Mutating a nanobody against a Gluconobacter ABM domain-containing protein

Target, an ABM domain-containing protein from Gluconobacter: MILPVFEFVRNHYDQSRVMIFHPHPEETFMSGILTVLAEFETTPQTHDSFLQACQEDSERSVADEPGCQGFTVLTPQDQADTVILYEVYDDRPAFEVHLKTPHFEKFARTVKELGIRERSVRFLSRRSS

Starting nanobody (VHH), numbered sequentially along the chain: QVQLVESGGGLVQAGGSLRLSCAASGSISNFPEMGWYRQAPGKQREVVATSILQFFKIYADSVKGRFTISRDNDKNTVDLQMNNLKPEDTADYYCRAISFKNPDGEEDYWGQGTQVTVSS

Computed backbone of the complex, before any changes:
Amino acid sequence: MILPVFEFVRNHYDQSRVMIFHPHPEETFMSGILTVLAEFETTPQTHDSFLQACQEDSERSVADEPGCQGFTVLTPQDQADTVILYEVYDDRPAFEVHLKTPHFEKFARTVKELGIRERSVRFLSRRSS
Amino acid sequence: QVQLVESGGGLVQAGGSLRLSCAASGSISNFPEMGWYRQAPGKQREVVATSILQFFKIYADSVKGRFTISRDNDKNTVDLQMNNLKPEDTADYYCRAISFKNPDGEEDYWGQGTQVTVSS
Repeated sequence: MILPVFEFVRNHYDQSRVMIFHPHPEETFMSGILTVLAEFETTPQTHDSFLQACQEDSERSVADEPGCQGFTVLTPQDQADTVILYEVYDDRPAFEVHLKTPHFEKFARTVKELGIRERSVRFLSRRSS
Repeated sequence: QVQLVESGGGLVQAGGSLRLSCAASGSISNFPEMGWYRQAPGKQREVVATSILQFFKIYADSVKGRFTISRDNDKNTVDLQMNNLKPEDTADYYCRAISFKNPDGEEDYWGQGTQVTVSS
């Protein structure tokens, strides 16, 4: 097999997947707890498969991430092609740990493989005790 | 197959701005992660900014607040807006796309790079 020059750059010493996380400038004023509200659009053909992927991400996040306080998968009662993820993390660094997990990588791959449309992601600060 | 072509590099004075563009020869909606990396002379290649899916963005400490990554799946582009440039931003800049293949790993696609030189 002849490897293209592009693949030659992929070697064992490539540390480029290591992410350097920084808080956004305004987040230092919050309680630290980070809530993520993500909304996705499915089709009738992809809905159940996507729900299964969301459930796996939820289960692995709660089980394997000390900084994940909760991960709830929701569907609106009046909108059939929609999945909402409600996620709670200790702080922004805990959310960045989540983004580096194998279960999130698998989830992100599934989003692309199924052609799931990303509608929005909101990052929220908890204001109630 | 995906080929990534960077553009927008050049010479700029400190404090100036540049916008780098990465055009893909295929749909970038198929890649969970797209990003910009750089390599200064004599240094290891480092991450500058990455976009995981469309809305999850992470920046290196040295560029936070100055650089913005944007991903447009319809145009098959990922751009890096670089503001308030400093001489230490001088490097070759590379676009990267990552496909998380079935279970044994990921495929990396890299552009050929575009040179950015920031004069003091």

All structures and outcomes here are computed rather than measured, with each effect drawn from a comparison of predicted interfaces.

1. In the starting design, the first baseline, binder F100 in CDR3 rests against target R17 and E105 and makes a backbone hydrogen bond to R109. F100A: keep or toss, binding-wise?

Result: Toss; predicted binding worsens. The variant has no reliable placement on the target. Alanine can still form backbone hydrogen bonds, so the likely cost is losing the phenyl ring's fit against the target.

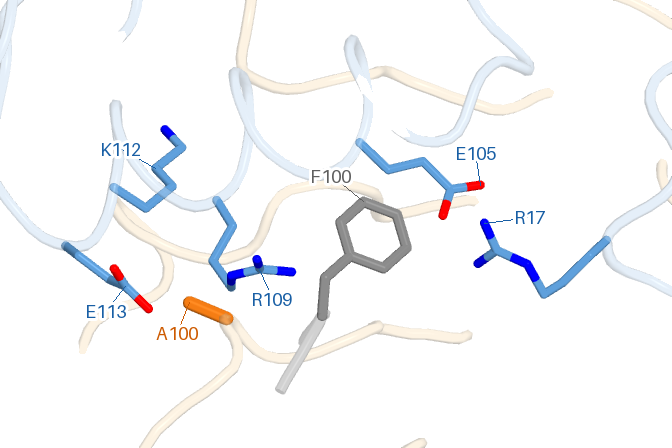
F100A overlaid on the baseline pose, with the old side chain gray, the new one orange and target R17, E105 and R109 blue. Dashes in these pictures mark polar contacts in a single prediction; only those that persist from model to model count as bonds in the text.

2. Binder N30 in CDR1 only grazes target K112. Could you check whether N30Y gives the target a stronger predicted partner than the baseline?

Result: No, an equivalent one, so the baseline stays. Y30 makes no lasting contact, while the pose shifts and binder I52 gains packing against target L99. The added ring probably contributes little because it finds no surface to settle on.

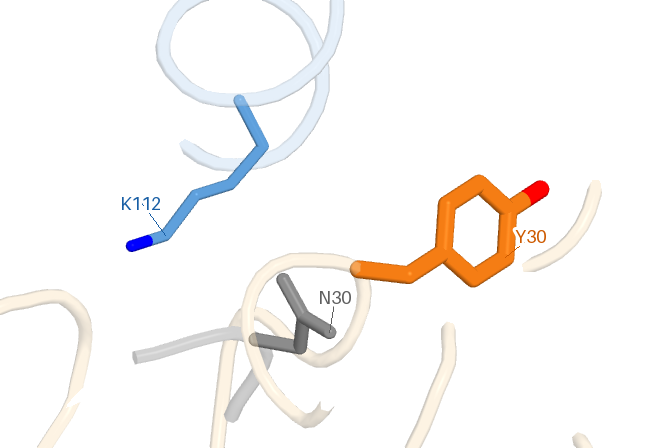
N30Y, shown with target K112.

3. Binder Y109 in CDR3 has no consistent contact with the target. Is Y109K predicted to be a gain-of-affinity mutation?

Result: No, it reduces predicted affinity, and the variant's position on the target is uncertain. An aromatic ring gives way to a flexible, positively charged chain, but the contacts do not explain why that matters.

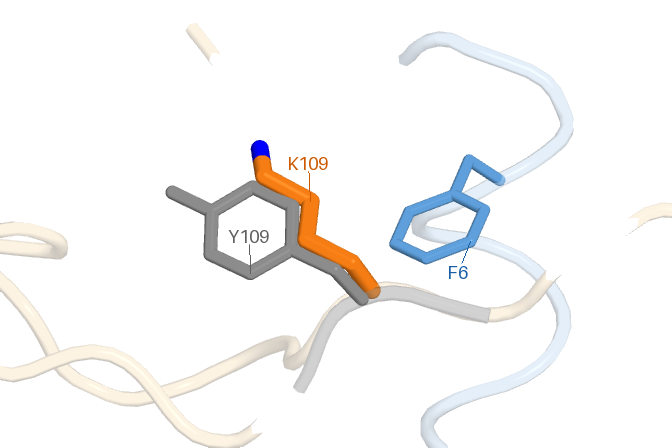
Y109K on the baseline pose, with target F6.

4. Y109R puts arginine in place of the same binder tyrosine, which lacks a steady target partner. Can this variant out-bind the baseline in the prediction?

Result: No, it falls short, and no dependable pose emerges. Since lysine and arginine both do worse, positive charge may be unwelcome here, or the tyrosine may support the CDR3 loop. The contacts confirm neither idea.

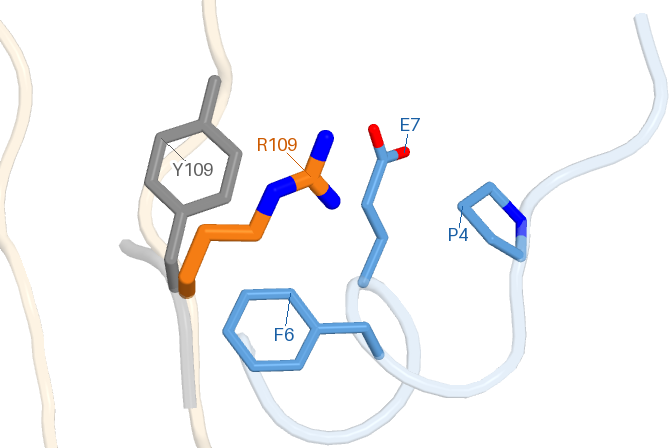
Y109R on the baseline pose, with target P4, F6 and E7.

5. Binder D108 in CDR3 lies close to target D14, and both are negatively charged. D108E: keep or toss?

Result: Keep; predicted binding improves, and D108E enters the baseline. The pose shifts, leaving E108 without a regular target contact. Glutamate holds the same charge on a longer chain, so the gain plausibly comes from easing the repulsion with target D14.

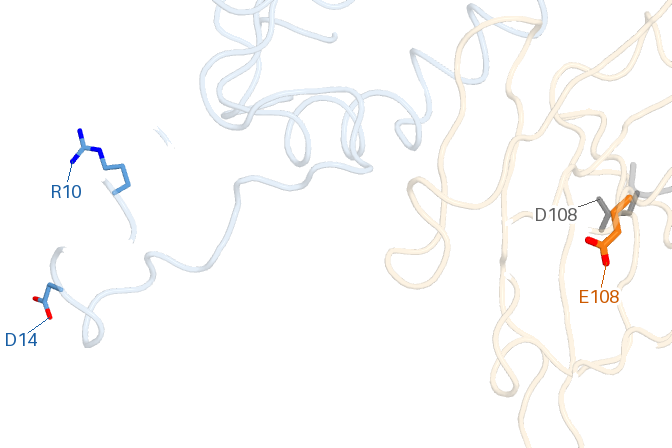
D108E, shown with target R10 and D14.

6. In CDR2, binder F55 lies along target strand residues E118, R119, S120 and V121, and binder K57 has a backbone hydrogen bond to target R92. Do F55M and K57N together give the target a stronger predicted partner?

Result: No, a much weaker one, which cannot be placed with confidence. Flexible methionine may cover the strand less well than a flat ring, and asparagine removes a positive charge. This round cannot separate the two effects.

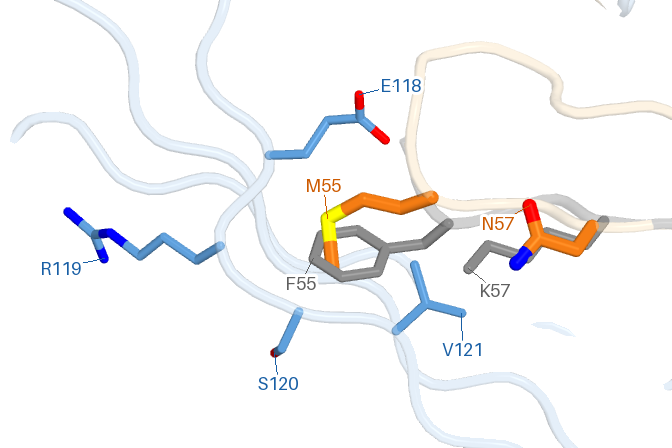
F55M and K57N on the baseline pose, with target E118, R119, S120 and V121.

7. Binder S29 in CDR1 makes a backbone hydrogen bond to target K112, while binder N102 in CDR3 just brushes target R109. Is S29A with N102W expected to raise affinity?

Result: No, predicted affinity drops sharply, and the binding arrangement becomes uncertain. Alanine removes a hydroxyl, and tryptophan adds considerable bulk that could crowd CDR3. Neither mutation is tested alone, so either could be responsible.

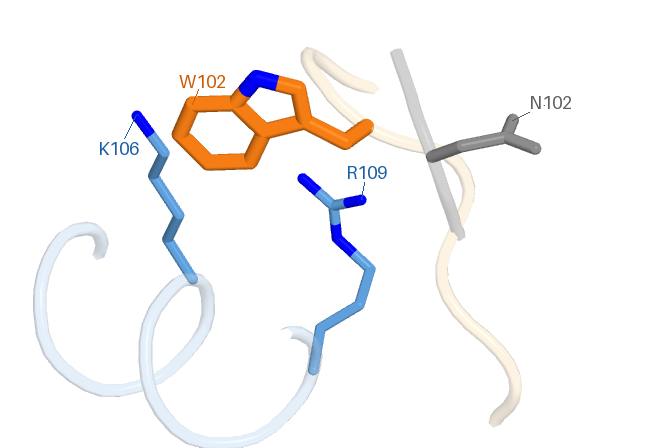
N102W on the baseline pose, with target K106 and R109.

8. In CDR2, binder I52 touches target F104, and binder F55 covers the target strand from E118 to V121. Can a variant with I52Y and F55Y out-bind the baseline in the prediction?

Result: Yes, by a wide margin, and both mutations join D108E in the baseline. Y52 meets target L99 as well as F104. Y55 retains the strand packing and adds a backbone hydrogen bond to target E118. As the pose shifts, binder N30 gains a hydrogen bond to target K112, binder E33 a salt bridge with target K100, and binder L53 contact with target F104. Binder S29 loses its backbone bond to target K112, and binder P32 and L53 move off target A108 and V111, respectively. Broader coverage of the hydrophobic helix surface and the new polar links probably outweigh these losses, though neither tyrosine can be credited alone.

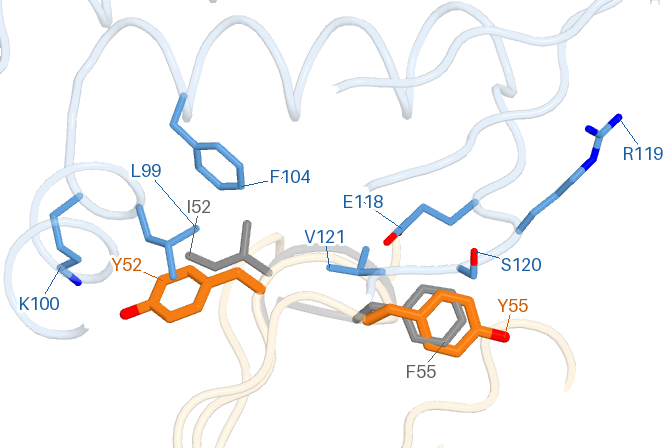
I52Y and F55Y, shown with target L99, K100, F104 and E118 to V121.

9. Binder K101 in CDR3 leans on target E105 and forms backbone hydrogen bonds to E105 and R109. K101R: keep or toss, binding-wise?

Result: Either; predicted binding is about the same, and the baseline retains lysine. R101 reproduces the same contacts. The swap is probably tolerated because both side chains are long and positive, which suits acidic target E105, and backbone bonds need no particular side chain.

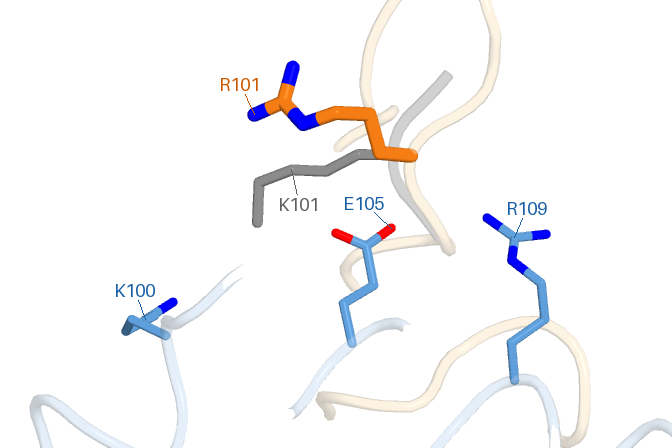
K101R, shown with target K100, E105 and R109.

10. Binder F100 now sits against target helix residues A108, R109 and K112. Would F100Y give the target a stronger predicted partner than the baseline?

Result: No, a far weaker one, with no trustworthy pose. Tyrosine adds only a hydroxyl. Against alanine and the hydrocarbon stems of arginine and lysine, that group may lack room or a hydrogen-bond partner.

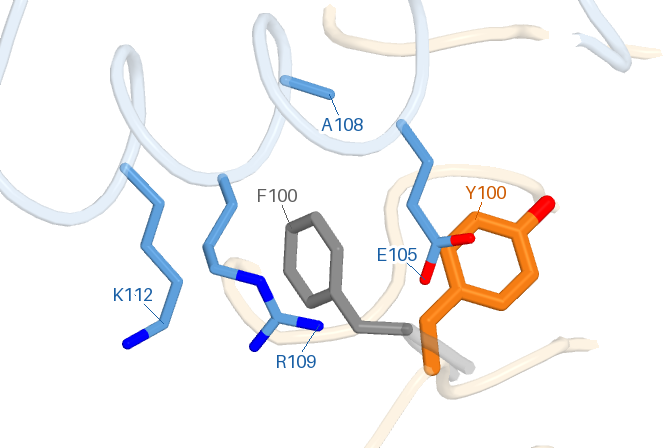
F100Y on the baseline pose, with target A108, R109 and K112.

11. Binder L53 in CDR2 nestles among target F104, A108 and E118, where helix meets strand. Is L53F a predicted gain-of-affinity mutation?

Result: No, it greatly reduces predicted affinity, and the nanobody has no clear placement. The site may be matched to leucine's shape, which a rigid ring cannot reproduce despite being hydrophobic too.

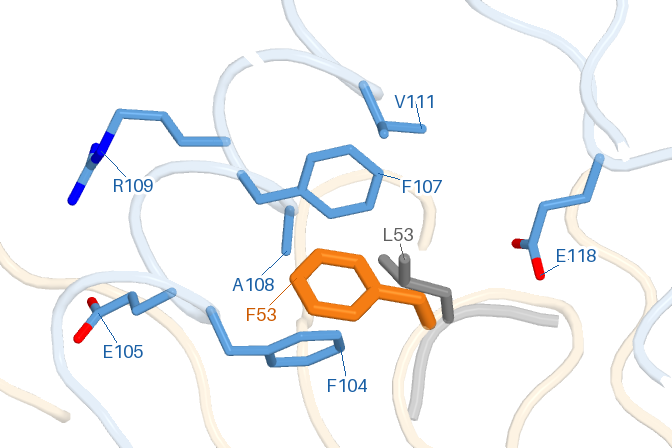
L53F on the baseline pose, with target F104, A108, V111 and E118.

12. L53V shortens the binder leucine that contacts target F104, A108 and E118. Is this variant expected to out-bind the baseline?

Result: No, it falls far short, and its pose is unresolved. Valine branches closer to the backbone and may not reach the same surfaces. With larger and smaller replacements both faring badly, shape appears to matter beyond hydrophobicity.

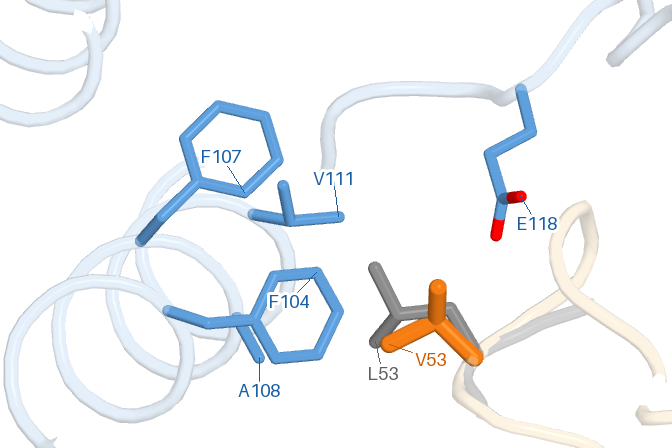
L53V on the baseline pose, with target F104, A108, V111 and E118.

13. F100W enlarges the binder ring that lies against target A108, R109 and K112. Keep or toss?

Result: Toss; predicted binding is much worse, and no convincing complex emerges. Like tyrosine, tryptophan adds both size and a polar group. Taken with the alanine result, this suggests that a plain phenyl ring fits particularly well.

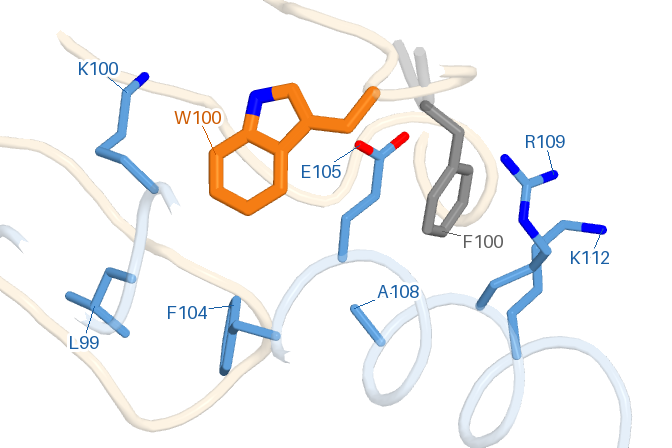
F100W on the baseline pose, with target F104, E105, A108, R109 and K112.

14. Binder E33 in CDR1 forms a salt bridge with target K100, and binder I58 in CDR2 contacts target F95, E96 and L99. Could you check whether E33Y with I58F makes a stronger predicted partner?

Result: No, a much weaker one, whose placement is in doubt. Neutral tyrosine cannot preserve the salt bridge, and phenylalanine may crowd the target helix. The loss could reflect either change or both.

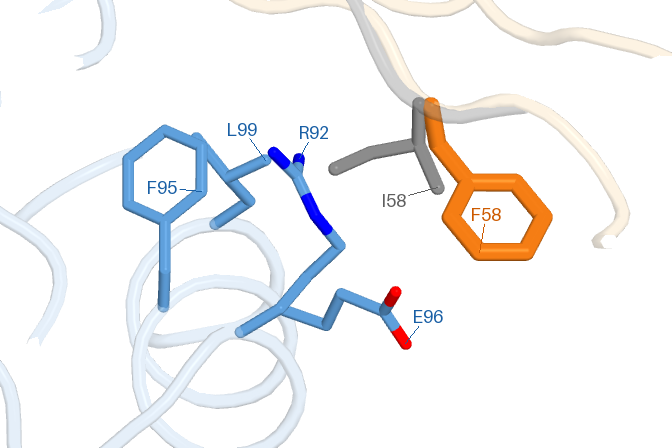
I58F on the baseline pose, with target R92, F95, E96 and L99.

15. Binder S29 now makes only glancing contact with target K112, while binder F100 presses against target A108, R109 and K112. Do S29R and F100I bring a predicted gain in affinity?

Result: No, a large loss, without a reliable pose. Isoleucine lacks phenylalanine's flat face, and arginine could be repelled by target K112. Earlier rounds make binder position 100 a suspect, but this pair does not isolate it.

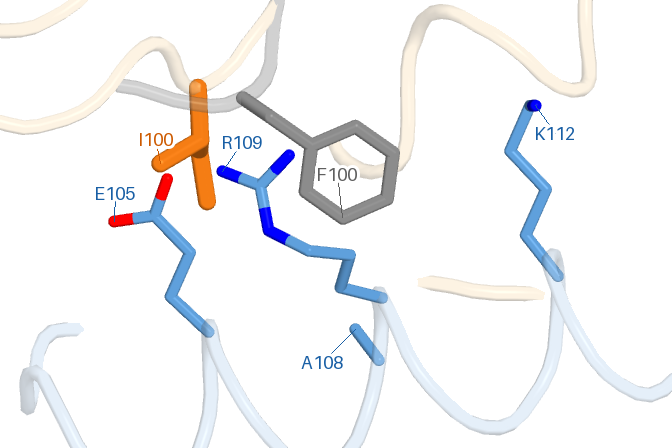
F100I on the baseline pose, with target E105, A108, R109 and K112.

16. Binder L53 touches target F104, A108 and E118, and binder F100 touches target A108, R109 and K112. Can L53F combined with F100Y out-bind the baseline in the prediction?

Result: No, it falls far behind and cannot be positioned with any certainty. Each mutation is strongly unfavorable alone. Although both positions border target A108, neither change appears to compensate for the other.

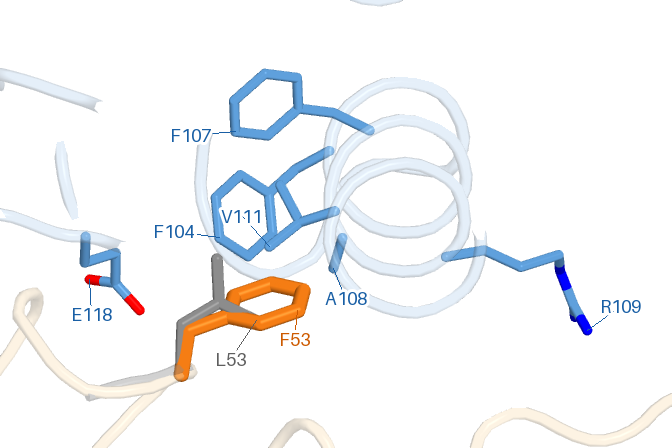
L53F on the baseline pose, with target F104, A108, R109 and E118.

17. Binder Y55 lies along target E118 to V121, with a backbone hydrogen bond to E118. Y55N: keep or toss, binding-wise?

Result: Toss; predicted binding worsens greatly, and the pose is left uncertain. Asparagine can form hydrogen bonds but offers far less surface. The strand probably favors the broad aromatic face shared by phenylalanine and tyrosine.

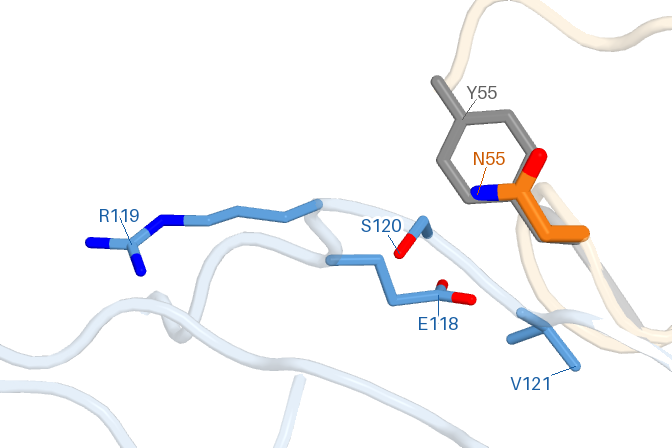
Y55N on the baseline pose, with target E118, R119, S120 and V121.

18. Binder F100 covers target A108, R109 and K112, while binder K101 rests on target E105 and makes backbone hydrogen bonds to E105 and R109. Do F100N and K101W give the target a stronger predicted partner?

Result: No, a far weaker one, lacking a dependable binding arrangement. Asparagine removes the phenyl ring, and tryptophan replaces a positive charge beside target E105 with rigid bulk. Both could contribute, in unknown proportions.

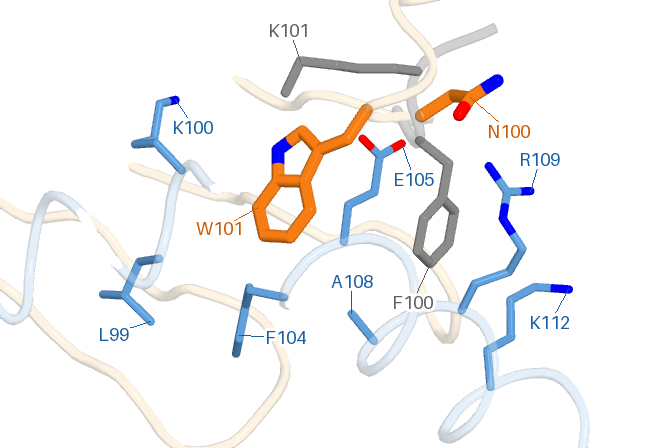
F100N and K101W on the baseline pose, with target E105, A108, R109 and K112.

The best design overall is the baseline from round 8, carrying I52Y, F55Y and D108E. It is predicted to bind far better than the start, with moderate confidence in its modelled interface.

Final nanobody: QVQLVESGGGLVQAGGSLRLSCAASGSISNFPEMGWYRQAPGKQREVVATSYLQYFKIYADSVKGRFTISRDNDKNTVDLQMNNLKPEDTADYYCRAISFKNPDGEEEYWGQGTQVTVSS

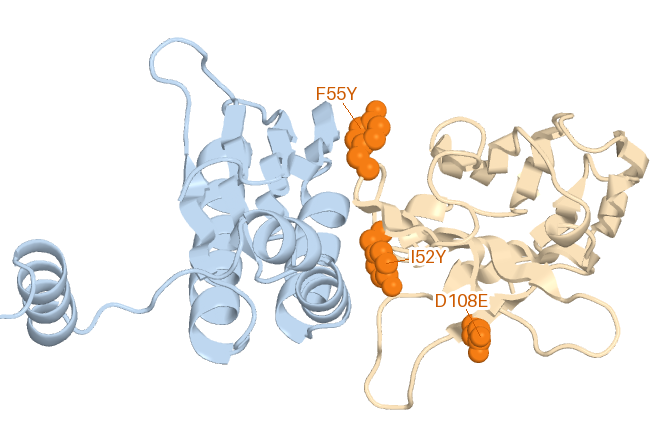
The whole final complex, with the target pale blue, the binder pale orange and the side chains changed by I52Y, F55Y and D108E as orange spheres.

The predictions favor a binder whose CDR2 spreads aromatic and hydrophobic side chains across the target's helices and strands. Tyrosines at binder positions 52 and 55 are favored as a pair, with Y52 on target L99 and F104, and Y55 along target E118 to V121. Position 53 prefers leucine to phenylalanine or valine. Binder F56 contacts target A38, F40, F95, L99 and V121, and binder I58 contacts target F95, E96 and L99, though F56 is never mutated and I58 never alone.

In CDR3, the predictions favor phenylalanine at position 100, against target A108, R109 and K112, and accept either lysine or arginine at position 101, beside target E105. Glutamate does better than aspartate at binder position 108, perhaps by escaping a like charge. Polar links from binder N30 to target K112, binder E33 to target K100 and binder Q54 to target E118 accompany the packing, although their separate value is not established.

The changes to avoid, by these predictions, are reshaping binder L53 or F100, replacing the ring at position 55 with a small polar group, and putting a positive charge at position 109. Where a side chain already fits this target, even an added hydroxyl can carry a large predicted cost.